Designing a minibinder for EACC1

A phenylalanine sits on a helix of EACC1, an effector-associated constant component from an unclassified Streptomyces. Around it lie two leucines, a methionine, a glutamate and several arginines, together forming the site for our 75-residue minibinder. Every structure and binding outcome here comes from computation, and none has been measured in the lab.

The target, possibly one domain of a larger protein: MRVTLQIDGDSTEGDVRSLFEWLLLDRTIRREVRVEMTSSSLPLPGQQGAPLDLVSLVLGSGISAGSLGVSIASWRATRPQKPTITVERADGSKVTITGATRDEAQHLIEQLLEE

The starting binder: GKAYIEYEDRVMRITLPDGNILTAYNVDDIDEDAEEQQEAAYFYDKNGNKYFASVEVVKKDGKLYYYLPYLWLSN

Predicted complex (target, then binder):
């Protein structure tokens, strides 16, 4: 299953790198989830690349929706300025997390991933 | 100069083009049956500076190859 997290905040590329580091340092996630950083936009003419604003995940069969939800929500809670996160499945189902508490964010992500 | 990666017995070393060596201890065992796998850890230089690195391990023709797509100073 492929899942995309779009990060929208004051320091989007910094938040994307922070999330990438957070997820890959968790062995359970690293072993079962392929994590990539990318961009939702094409580069402008003359630009060497578009700013990174996406984290793309390919989920293996060994990862639970709960574990991934806990990890992403816990990461978001560590940010000084909590970014808006849009979590989208390949089928187009999505949830946008703006003002949620850690527990609310965790449950929203878990529910999306269990569909 | 290119970076150079060595792995032995759960220790991984990255030698940078400038000769600086970054070391991570107790990294995961490499799965020799996987066609692709990710490794990631904090690496430390001789002065104790902490780096994050991700390492891509790719199996090709029965051999393992190590690539360093991401490396940055982590604080």
């Amino acid at each position: 299953m492929r899942v995309t997290l779009q990060i929208d905040g004051d320091s989007t590329e910094g938040d994307v790198r922070s999330l990438f580091e957070w997820l890959l340092l968790d062995r359970t996630i690293r072993r079962e989830v392929r994590v990539e950083m990318t961009s939702s936009s094409l580069p402008l003419p003359g630009q060497q690349g578009a700013p990174l604003d996406l984290v793309s995940l390919v989920l293996g069969s060994g990862i639970s929706a709960g574990s991934l939800g806990v990890s992403i929500a816990s990461w978001r809670a560590t940010r000084p300025q909590k970014p808006t996160i849009t979590v989208e499945r390949a089928d187009g189902s999505k949830v946008t997390i703006t003002g949620a508490t850690r527990d609310e964010a965790q449950h929203l992500i878990e529910q999306l991933l269990e569909e | 100069g290119k970076a150079y990666i060595e792995y032995e017995d759960r220790v991984m070393r990255i030698t940078l083009p400038d000769g600086n060596i970054l070391t991570a201890y107790n990294v995961d065992d490499i799965d020799e049956d996987a066609e692709e796998q990710q490794e990631a850890a904090y690496f430390y230089d001789k002065n104790g500076n902490k780096y994050f690195a991700s390492v891509e391990v790719v199996k090709k023709d029965g051999k393992l190859y190590y690539y360093l797509p991401y490396l940055w100073l982590s604080n």

That phenylalanine is the target's F20, and the binder meets it with F52, Y70 and W72. Each mutant changes a binder residue and is compared with the current lead, initially the starting design.

The first mutant is A40V, at a strand alanine that rests against the target's L24. Predicted binding deteriorates. Valine reaches the target's L24, L25 and R30, but binder residues F52, E56 and Y70 each lose a contact. The extra bulk probably nudges the surfaces out of register.

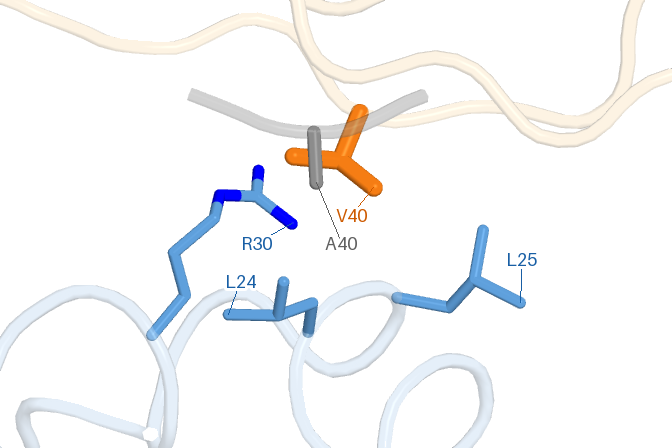
A40V beside the target's L24, L25 and R30, with the old side chain gray, the new one orange and target residues blue. Only one of the repeated predictions is pictured each time, with dashes for its possible hydrogen bonds; the description keeps to bonds found in a majority of the models.

A40Q replaces the same alanine, over the target's L24, with glutamine. This makes for a far worse predicted binder, with no reliable docked arrangement. A long polar side chain seems ill suited to a snug spot against leucine.

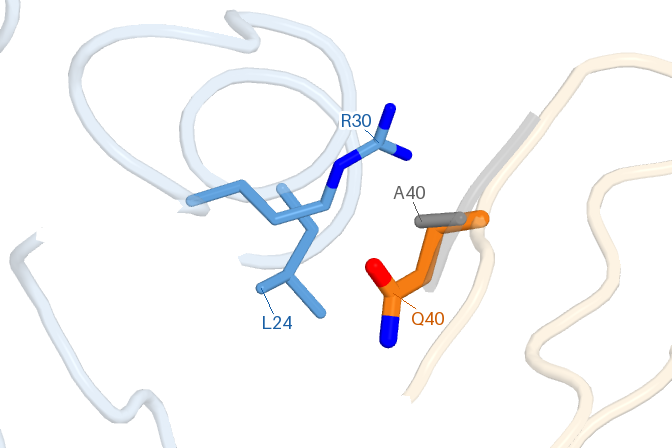
A40Q with the target's L24 and R30.

Q37W changes a strand glutamine that only grazes the target's R31. The model says it weakens the interface. Tryptophan finds no lasting partner, and although the binder's E39 and W72 gain contacts, nothing in the contacts explains the decline.

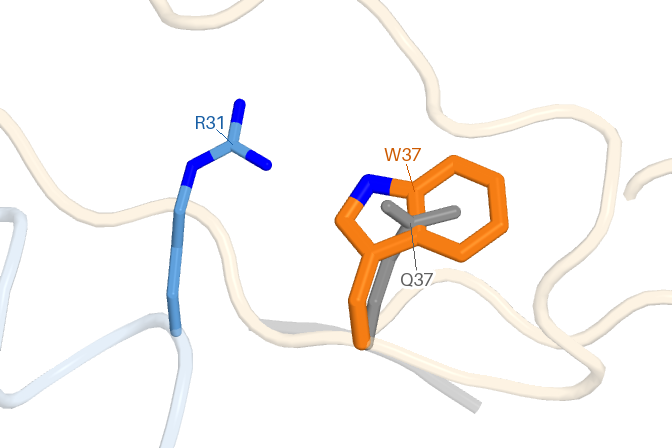
Q37W with the target's R31.

P17D alters a loop proline with no persistent target contact. On this prediction, binding would be about the same. The aspartate also stays clear of the target, which likely explains the indifference.

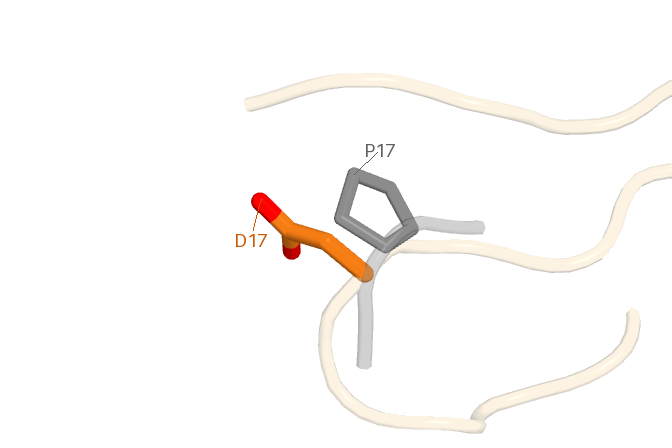
P17D, with no target residue near enough to draw.

E36M replaces a strand glutamate that forms a salt bridge with the target's R34. Predicted binding strength persists. Methionine only brushes R34, while the binder's Y70 gains a hydrogen bond to the target's M37 backbone and W72 settles against the target's E21. The bridge looks dispensable, or these gains offset its loss.

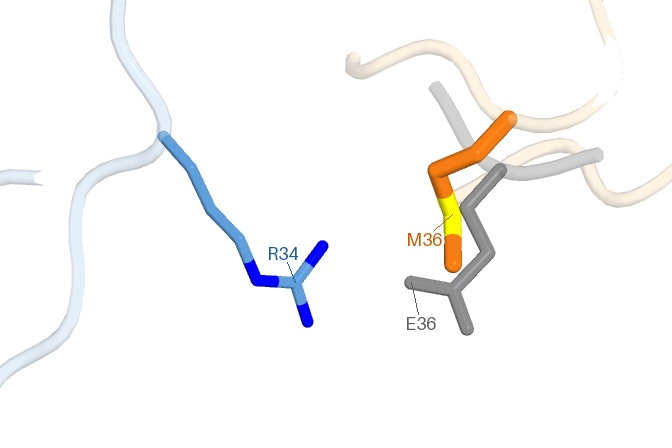
E36M with the target's R34.

E39Q removes the charge from a strand glutamate in faint contact with the target's R30 and R31. Predicted binding holds steady. Glutamine still skims R30, and the binder's Y70 and W72 make the same gains as with E36M. So light a touch probably contributes little in this design.

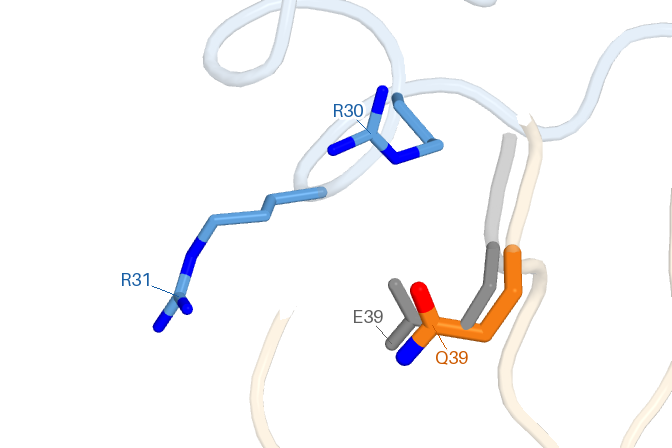
E39Q with the target's R30 and R31.

E56R reverses the charge of another strand glutamate paired with the target's R34. The result is an essentially unchanged predicted binder. The arginine sits near the like-charged R34 but forms a salt bridge with the target's E36, and the binder's Y70 again bonds to the M37 backbone. The new pairings may make up for the old one.

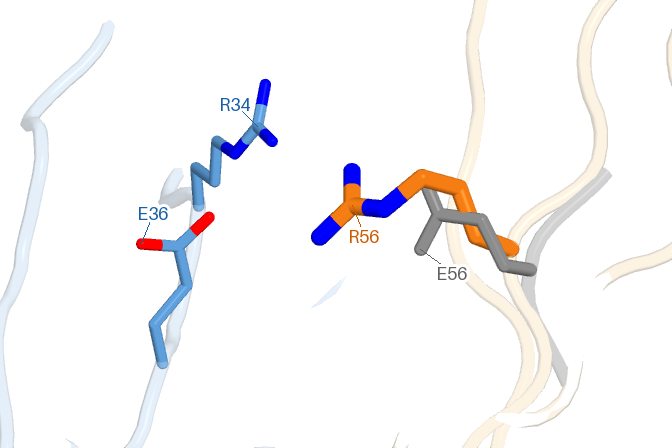
E56R with the target's R34 and E36.

F52K swaps out a strand phenylalanine nestled among the target's F20, E21, L24 and L25. The model says this severely weakens the interface, and it cannot place the binder with confidence. Lysine presumably fails to replace the ring's broad nonpolar surface, and brings a charge that is costly to bury.

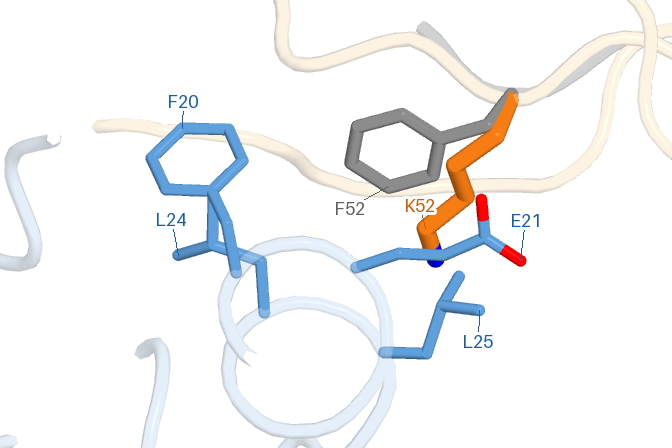
F52K laid onto the earlier design's pose, with the target's F20, E21, L24 and L25.

Y70F removes the hydroxyl from a strand tyrosine lying against the target's F20 and M37. On this prediction, binding would be stronger, and the mutant becomes the current lead. Phenylalanine keeps both contacts. A purely nonpolar ring may suit these greasy neighbors better, since a hydroxyl pays a price for leaving water.

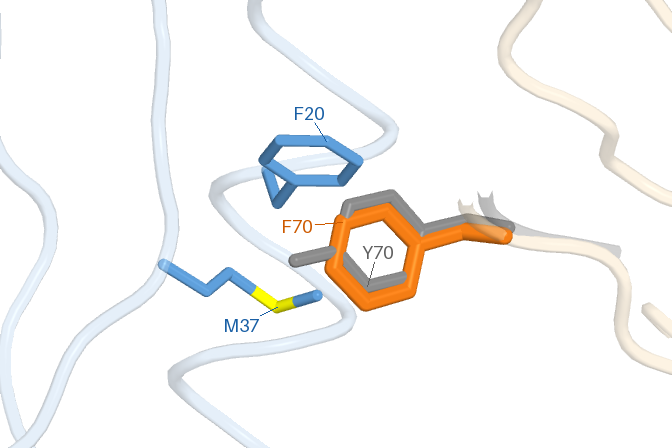
Y70F with the target's F20 and M37.

N26G changes a loop asparagine that has no regular contact with the target. Predicted binding strength grows, so the current lead now carries Y70F+N26G. Glycine hardly reaches the target's R27, but the binder's D29 now lies against R27 and forms salt bridges with both R27 and R30. The binder's D28 gives up its R27 packing and R30 bridge, and its Q38 loses a backbone hydrogen bond. Glycine's flexibility plausibly lets the loop present D29 to the arginines.

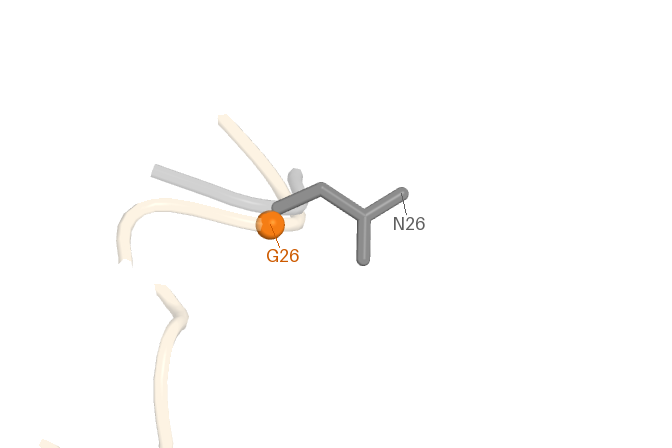
N26G, with no target residue near enough to draw.

E56D shortens the glutamate that pairs with the target's R34. Predicted binding deteriorates. Aspartate keeps the bridge, but the binder's D29 loses its hold on the target's R27 and R30, and D28 steps back in. Since arginine was tolerated here in the starting design, reach may matter more than charge.

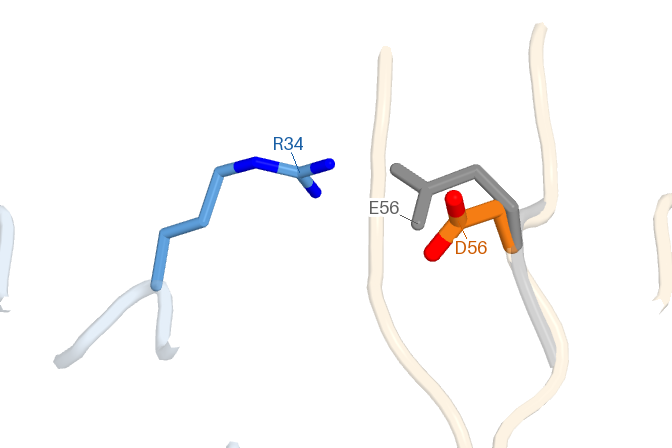
E56D with the target's R34.

P69A replaces a loop proline that makes no stable target contact. It makes for a similar predicted binder, and the current lead stays. Alanine also leaves the target alone, and the binder's D29 loses its bridge to the target's R27 at no apparent cost.

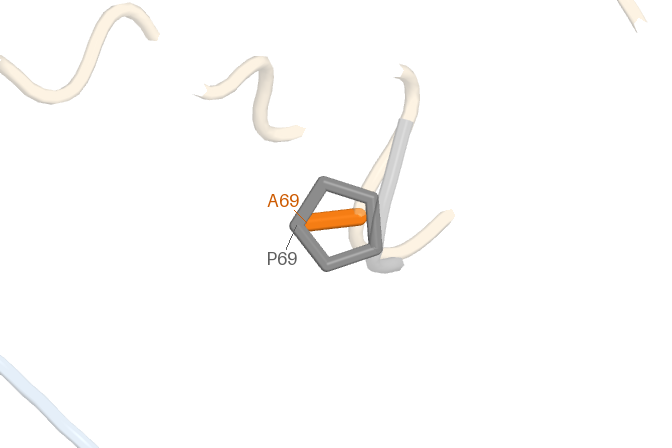
P69A, with no target residue near enough to draw.

A40N puts asparagine in place of the alanine touching the target's L24. The model says this greatly weakens the interface, leaving no trustworthy docking. Asparagine is shorter than glutamine, but probably still too large and polar for this space.

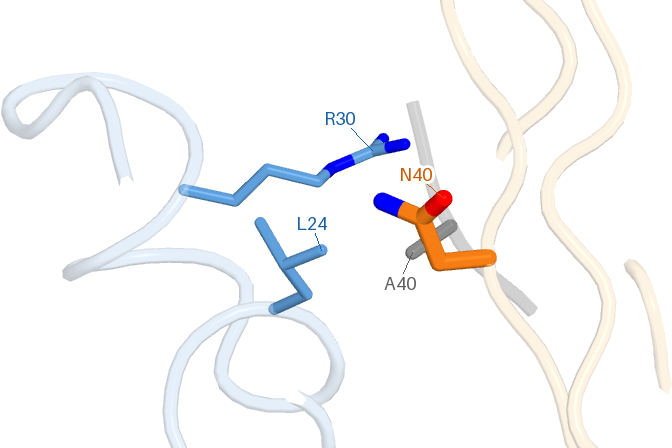
A40N with the target's L24 and R30.

Y42F removes the hydroxyl from a strand tyrosine that hydrogen-bonds to the target's E21 and leans on L25. On this prediction, binding would be much weaker. The ring still meets L25, but the hydrogen bond is gone, and the binder's D28 again displaces D29 at the arginines. The same chemical change helped at position 70. The likely difference is that this hydroxyl has a charged partner to satisfy.

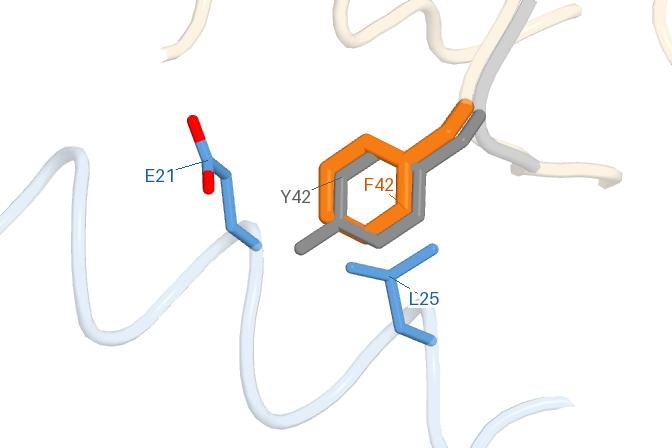
Y42F with the target's E21 and L25.

E39K reverses a glutamate that, in the current lead, forms a salt bridge with the target's R30. Predicted binding strength shrinks sharply. Lysine finds no steady partner, and the binder's D29 loses its contacts with the target's R27 and R30. Neutral glutamine was tolerated before this bridge formed, so both the lost pairing and repulsion from the arginines may contribute.

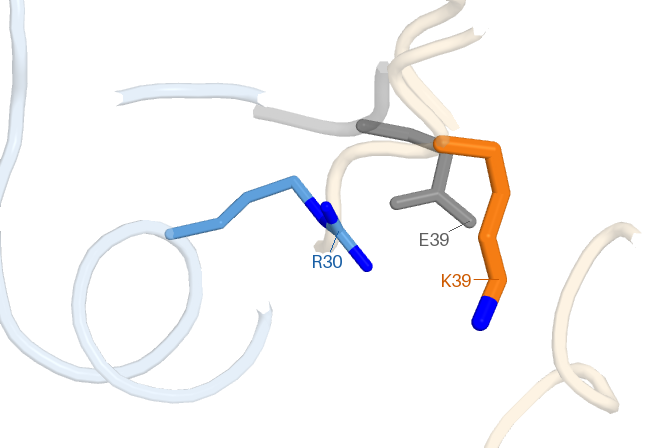
E39K with the target's R30.

A40Q is now tried on the current lead, where the alanine still sits against the target's L24. Predicted binding deteriorates badly, again without a dependable bound structure. The changes carried forward do not appear to make room for glutamine.

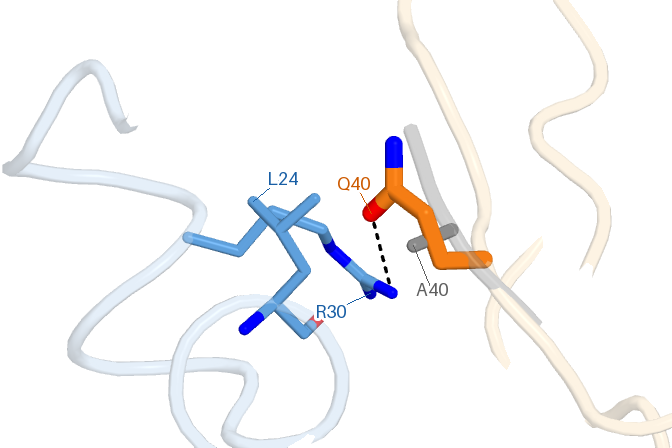
A40Q on the current lead, with the target's L24 and R30.

The best design overall is Y70F+N26G, which has a confidently modelled interface and is predicted to bind better than the start.

Its sequence: GKAYIEYEDRVMRITLPDGNILTAYGVDDIDEDAEEQQEAAYFYDKNGNKYFASVEVVKKDGKLYYYLPFLWLSN

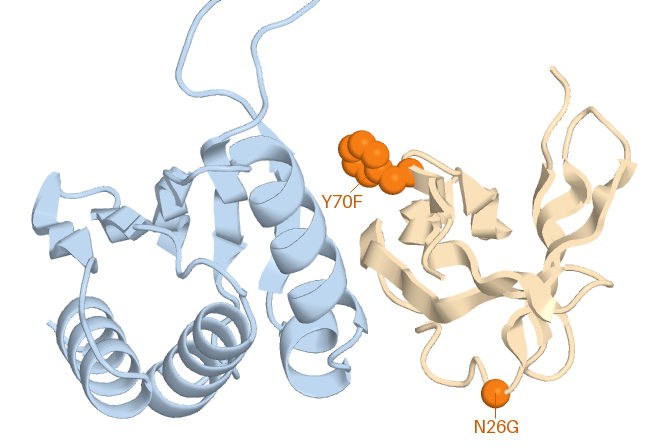
The final complex, with the target pale blue, the binder pale orange and side chains that differ from the start as orange spheres.

So what does EACC1 want? The predictions favor an aromatic core, with binder residues F52, F70 and W72 around the target's F20, reaching out to its L24, L25 and M37. Position 70 does better with phenylalanine than tyrosine, and lysine should be avoided at 52. Position 40 favors a small alanine against the target's L24, since every larger residue tried there fares worse.

Among polar contacts, the predictions favor keeping the binder's Y42 hydroxyl, which joins W72 and S74 in hydrogen-bonding to the target's E21. Facing the target's R27 and R30, they favor the acidic binder residues D28, D29 and E39, with glycine at 26 and no lysine at 39. The binder's charge near the target's R34 looks more negotiable, though aspartate at 56 is best avoided, as is tryptophan at the peripheral position 37.